Design review of a nanobody against a DUF551 domain protein

The surface covered by this nanobody was a stretch of strands and loops on a DUF551 domain-containing protein from Pseudomonadaceae, where exposed aromatic side chains lay beside acidic ones. The nanobody, 123 residues long, met it mainly through CDR2 and CDR3.

Target sequence: MSEWISVETALPSDEEGTVAVLTKENDVLTAWATYWSGARSDFACWTFPHPDDDDSVVTHWCRLPPLPKA

Starting nanobody: QVQLQESGGGLVQPGGSLRLSCAASGDFASLQSVGWYRQAPGHQRELVAVKYKNAPDTYTESVKGRFTISRDNARKMVYLQMNSLKPEDTAVYYCNAVRVPDRRPGSGPYDYWGQGTQVTVSS

This is the structural model for those sequences.
Amino acid sequence: MSEWISVETALPSDEEGTVAVLTKENDVLTAWATYWSGARSDFACWTFPHPDDDDSVVTHWCRLPPLPKA
Amino acid sequence: QVQLQESGGGLVQPGGSLRLSCAASGDFASLQSVGWYRQAPGHQRELVAVKYKNAPDTYTESVKGRFTISRDNARKMVYLQMNSLKPEDTAVYYCNAVRVPDRRPGSGPYDYWGQGTQVTVSS
């Protein structure tokens, strides 16, 4: 069972891939947490599939179900 | 491509204020975050403040409540308002900006740095 996780509590690992996000405006979108790699491995930003969503401030996230098999 | 140039550093007494400015050239609108880092002699560069497009602002604990980061997209400027300055705030302050060129999970970001501006807080 998936629960909404506050971004202040935890962020998804870079291995989670695309997740559901809840924004400040109470929209539900898909996004992923983008991280630096190598020696710098901290959070860089939320990345959305569409640039029009880039100003959407994420407050919560939850894991999506696995994609259906092709 | 983005170039960053800081200004507004200087010498100030404890308890004083400074406002740092960072002028950006190039594609400012696509930057996913903008921020300020600092480095004192003999120390590693540390995060001071980051303003994300899509996440809450982050501040290092020692500056919370005293420093405020802001971003002006129309003027292509990033600011750091520094109030109640202390001698331990003495450092070179660097403007930083981040872009994500590839919208795929697992793709990494790029960052850009300014040259730095000196802030000295002493009596």

Positions are numbered sequentially along each chain, not by an antibody scheme. All structures and effects on binding came from computational prediction, and none was measured. Each mutant was made from the best design so far, called the baseline, and compared with it.

Replacing A with L at position 55 and V with L at position 98 was expected to weaken the complex greatly. Binder A55 in CDR2 had rested against target F43, and V98 in CDR3 against target W36. The mutant could not be placed reliably on the target. Leucine may have been too bulky at either site, but the two replacements were not separated.

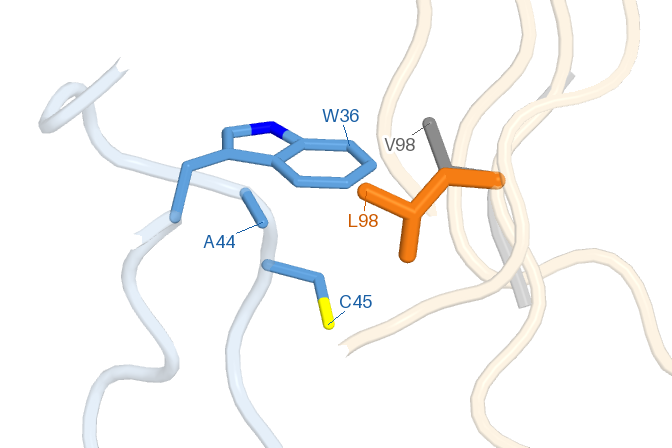
V to L at position 98, overlaid on the baseline pose near target W36, A44 and C45, with the old side chain gray, the new one orange and target residues blue. The close-ups each come from a single predicted structure, whose polar contacts are dashed; the text follows the consensus of the predictions, so the two can differ.

Changing N to R at position 54 and G to S at position 108 sharply lowered predicted affinity. Binder N54 in CDR2 had hydrogen bonded to the backbone of target W46 and D54, lain against W46 and F48, and paired its own backbone with target V58. Binder G108 in CDR3 had no lasting contact. No dependable pose emerged, plausibly because a long arginine could not fit the asparagine's niche.

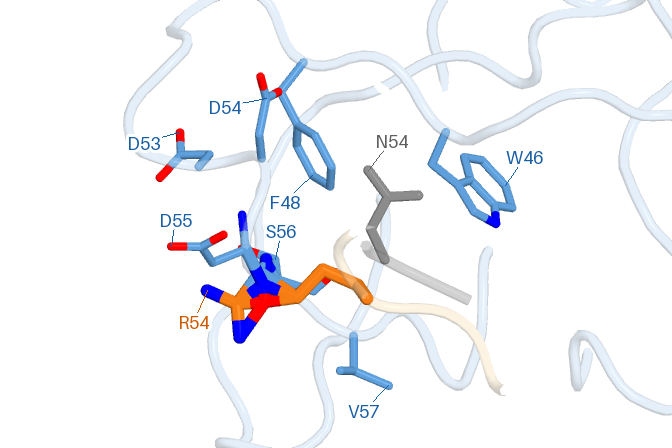
N to R at position 54, with target W46, F48 and D54.

The mutant carrying R to L at position 103 and D to S at position 111 was predicted to fall far short of the baseline. In CDR3, R103 had lain against target W32 and P51, hydrogen bonded to the F48 backbone and formed a salt bridge with target D54. Binder D111 had touched target W36 and paired with R40. Both charges were removed at once, and the binding mode became uncertain.

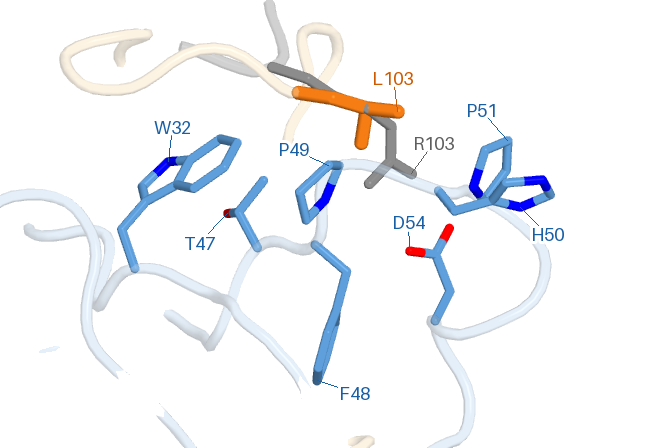
R to L at position 103, with target W32, F48, P51 and D54.

Relative to the baseline, N to D at position 54 made a much poorer predicted binder. Aspartate is nearly the shape of asparagine, yet no convincing pose remained. It cannot donate side-chain hydrogen bonds to backbone carbonyls, and it would put a negative charge near the target's own D54. This single replacement suggested that the site needed the amide's chemistry as well as its size.

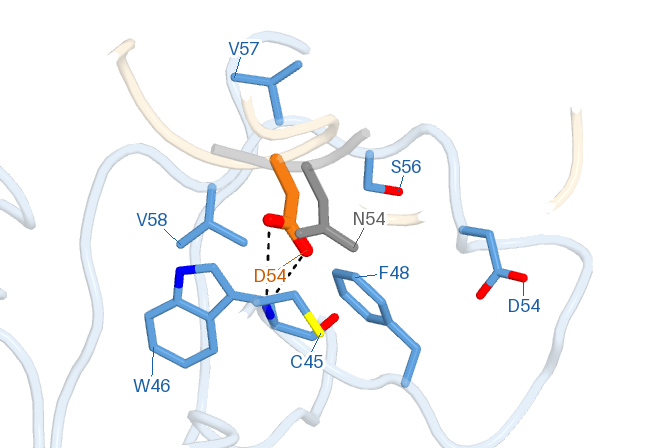
N to D at position 54, with target W46, F48, D54 and V58.

Replacing Y with I at position 52 was expected to leave the complex far weaker. This CDR2 tyrosine had packed against target F43 and A44, and the mutant had no well-defined placement. Isoleucine kept hydrophobic character but probably lacked the ring's reach and flat face.

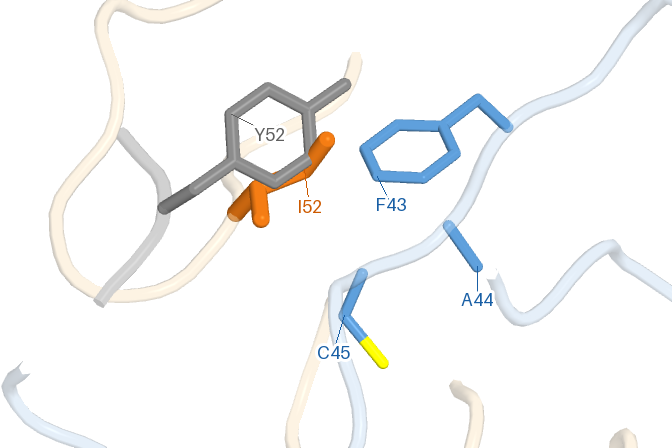
Y to I at position 52, with target F43, A44 and C45.

Changing R to D at position 103 and Y to W at position 110 cut predicted affinity steeply, leaving no trustworthy pose. Binder Y110 in CDR3 had only grazed target W36, whereas R103 had been closely engaged. A negative charge facing target D54 was the likelier cause, although a contribution from the tryptophan could not be excluded.

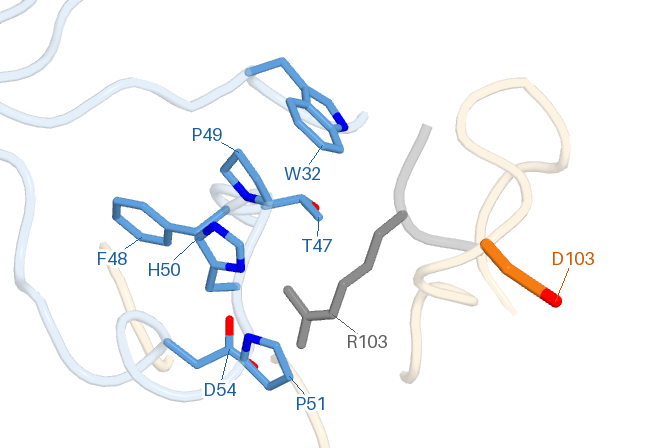
R to D at position 103, overlaid on the baseline pose near target W32, F48, P51 and D54.

The mutant with P to R at position 56 and T to R at position 58 outperformed the baseline in predicted binding. These CDR2 positions had done little, with P56 skimming target V7 and V58 and T58 making no consistent contact. Now binder R56 lay against target E8 in a salt bridge, R58 paired with target D42, and binder K53 gained contact with target D55. Long, positive side chains apparently reached acids that had gone unused. Neither was tested alone, and both entered the baseline.

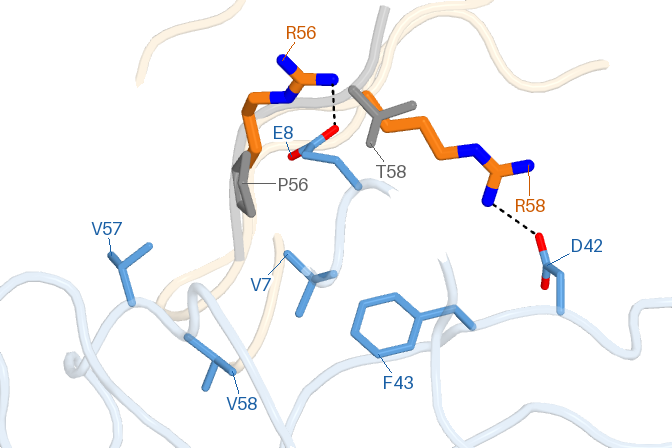
P to R at position 56 and T to R at position 58, with target V7, E8, D42 and V58.

Against this new baseline, Y to R at position 52 gave a far poorer predicted binder that could not be positioned with confidence. The partners of binder Y52, target F43 and A44, were nonpolar and offered arginine no countercharge. Positive charge seemed useful only where it could meet an acid.

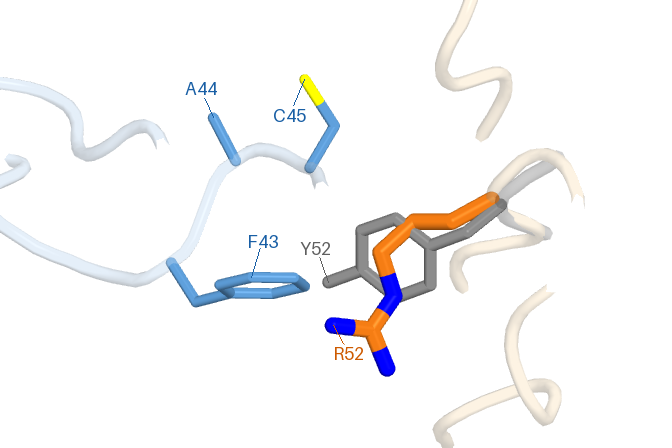
Y to R at position 52, overlaid on the baseline pose near target F43, A44 and C45.

Replacing Y with E at position 110 was expected to strengthen the complex. The glutamate, like the tyrosine, only brushed target W36, while binder R103 picked up contact with target T47. A small adjustment of CDR3 was possible, but the contacts did not really explain the gain. E110 was carried forward.

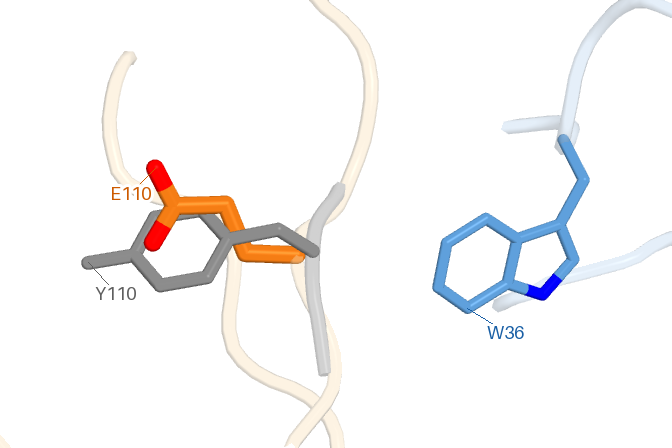
Y to E at position 110, with target W36.

Changing K to M at position 53 lowered predicted affinity. The lysine had lain against target D54 and D55, and methionine kept only the contact with D54. As the two side chains are similar in length, the loss probably reflected the removal of positive charge beside an acidic loop.

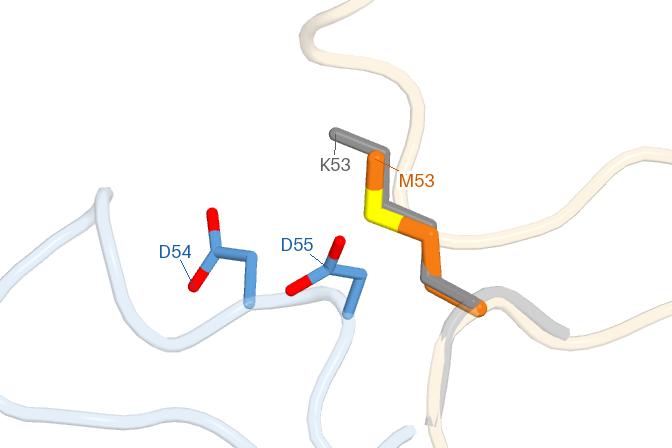
K to M at position 53, with target D54 and D55.

The mutant combining K to R at position 53 with P to I at position 109 was predicted to outperform the baseline. Binder R53 formed salt bridges with target D54 and D55, which the lysine had only touched. In CDR3, P109 had contacted target T34, Y35, W36 and A44, whereas I109 kept only W36. Binder N96 and framework W113 also settled against target W36, while framework Y37 lost its hydrogen bond to target R40. The gain could have come from charge pairing, repacking around W36 or both, and the two replacements joined the baseline together.

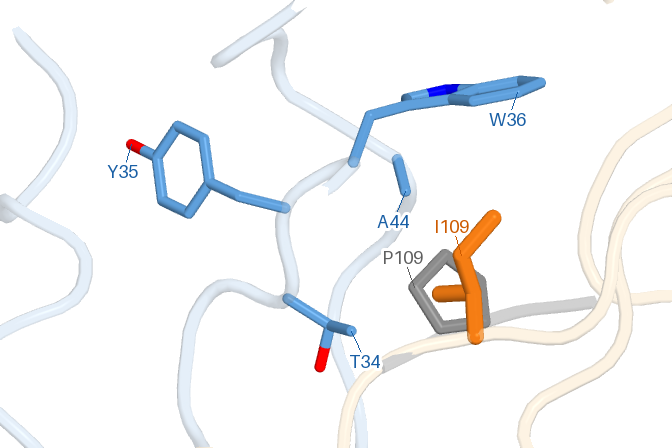
P to I at position 109, with target T34, Y35, W36 and A44.

Relative to that baseline, N to Y at position 96 with R to H at position 104 made a poorer predicted binder. Both CDR3 positions kept their partners, with Y96 against target W36 and H104 still only glancing off target W32. Binder S33 gained a hydrogen bond to the backbone of target A44, but binder A55 lost contact with target F43. The bulkier tyrosine may have nudged the nanobody, though the effect could not be assigned to either replacement.

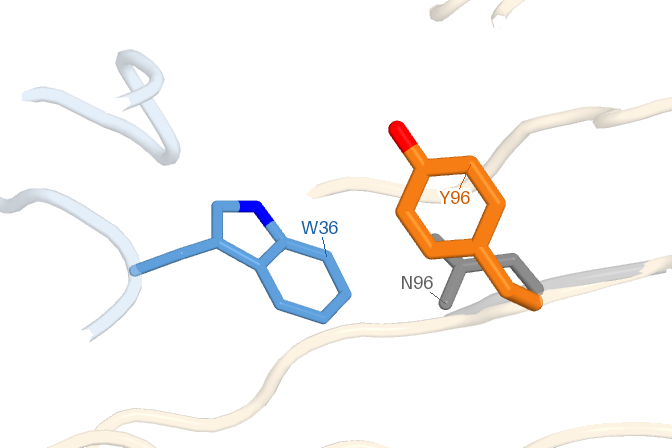
N to Y at position 96, with target W36.

Replacing D with S at position 111 was expected to leave the complex about as stable as before, and the baseline kept D111. Both residues contacted target W36. The aspartate's original salt bridge with target R40 was already absent, so its charge probably had little to do. This pointed toward R103 as the main loss in the earlier mutant that changed both, although that mutant came from a different baseline.

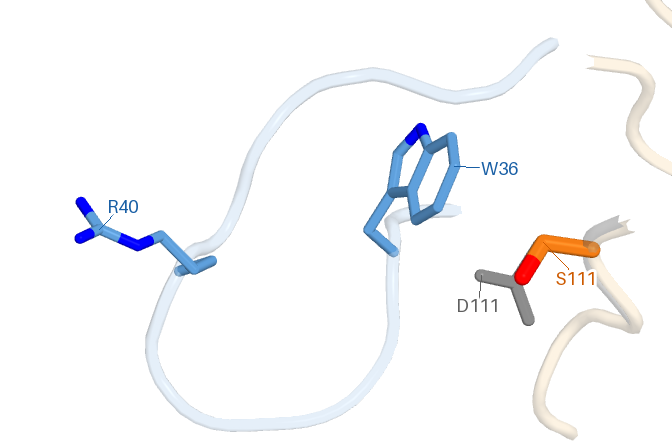
D to S at position 111, with target W36 and R40.

Changing Y to N at position 52 greatly reduced predicted affinity. The nanobody adopted a different pose, in which binder N52 touched and hydrogen bonded to target T47 instead of covering F43 and A44. Together with the isoleucine and arginine mutants, this suggested that the aromatic ring helped hold the original orientation.

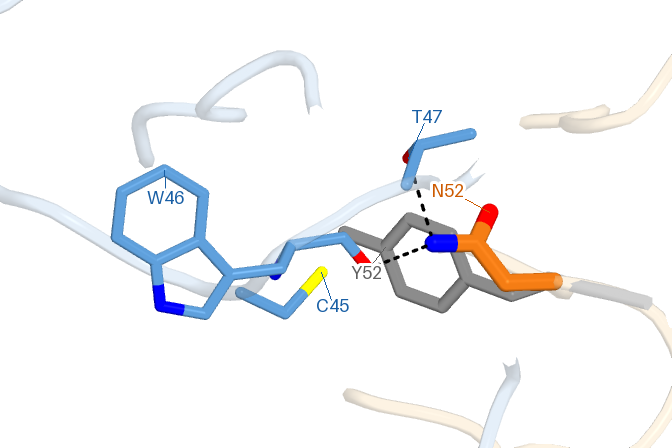
Y to N at position 52, with the baseline overlaid on the mutant's pose near target C45, W46 and T47.

The mutant carrying N to Y at position 54 and N to M at position 96 fell far below the baseline in predicted binding, with no reliable pose. Binder N96 had only leaned on target W36, while N54 had been fitted against the target backbone between W46 and F48. A tyrosine ring was unlikely to reproduce that fit, though the methionine's part remained unknown.

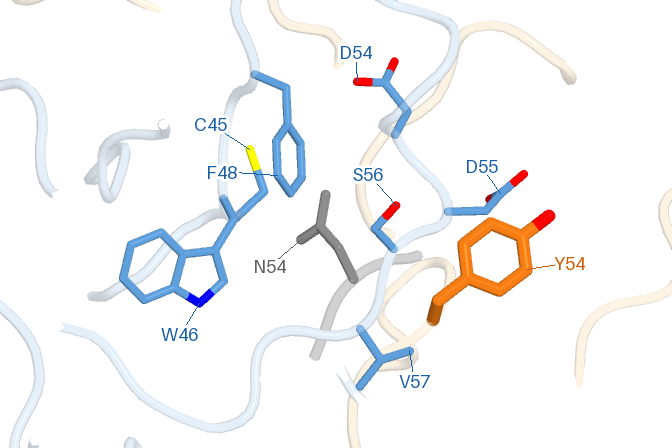
N to Y at position 54, overlaid on the baseline pose near target W46, F48 and D54.

Compared with the baseline, R to H at position 53 with N to L at position 54 made a much poorer predicted binder whose placement was unresolved. Histidine, shorter and mostly neutral, would be a weak partner for target D54 and D55, and the leucine side chain cannot hydrogen bond. Either loss could have undermined CDR2.

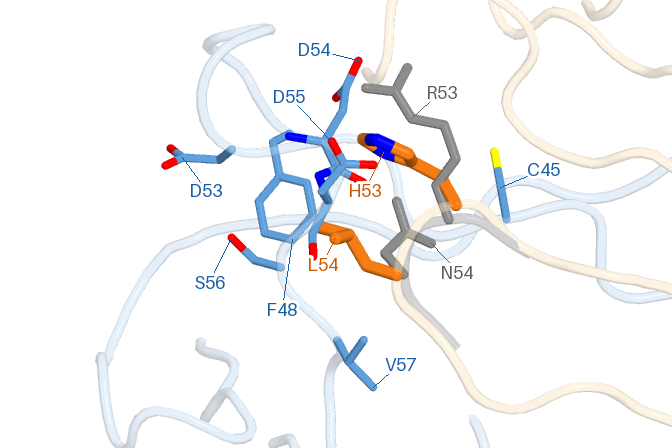
R to H at position 53 and N to L at position 54, overlaid on the baseline pose near target F48, D54 and D55.

Replacing N with Y at position 54 and R with T at position 104 was expected to weaken the complex severely, and again no credible pose was found. Binder R104 had made only marginal contact with target W32. The similar result for Y54 with a different partner replacement made the loss of N54 the likelier explanation.

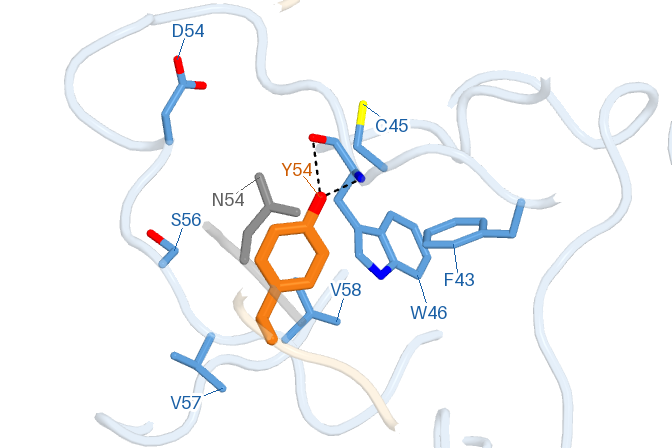
N to Y at position 54, with target W46, D54 and V58.

The best design overall carried K to R at position 53, P to R at position 56, T to R at position 58, P to I at position 109 and Y to E at position 110. It had a confidently modelled interface and was predicted to bind far better than the starting nanobody.

Final nanobody: QVQLQESGGGLVQPGGSLRLSCAASGDFASLQSVGWYRQAPGHQRELVAVKYRNARDRYTESVKGRFTISRDNARKMVYLQMNSLKPEDTAVYYCNAVRVPDRRPGSGIEDYWGQGTQVTVSS

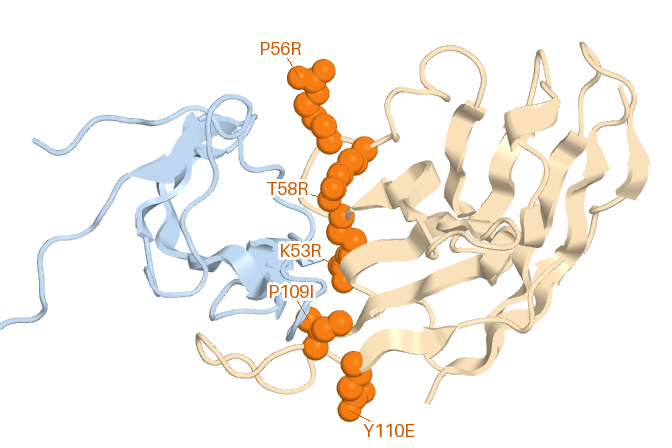
The final complex, with the target pale blue, the nanobody pale orange and the side chains that differ from the start as orange spheres.

The predictions favored a binder anchored by an aromatic Y52 against target F43 and A44 and a small, neutral N54 amide bonded to the backbone of target W46 and D54. They also favored keeping R103 against target W32 and D54, although it was never replaced alone. Around these anchors, they preferred long, positive side chains facing acids, with R53 at target D54 and D55, R56 at E8 and R58 at D42. Target W36 was covered by binder N96, V98, I109, D111 and W113, with serine tolerated at 111 and glutamate preferred to tyrosine at nearby 110. The changes to avoid, on these predictions, were removing the ring at 52, replacing the amide at 54 and giving up positive charge at 53 or 103, with more tentative evidence against added bulk at 55, 96 and 98.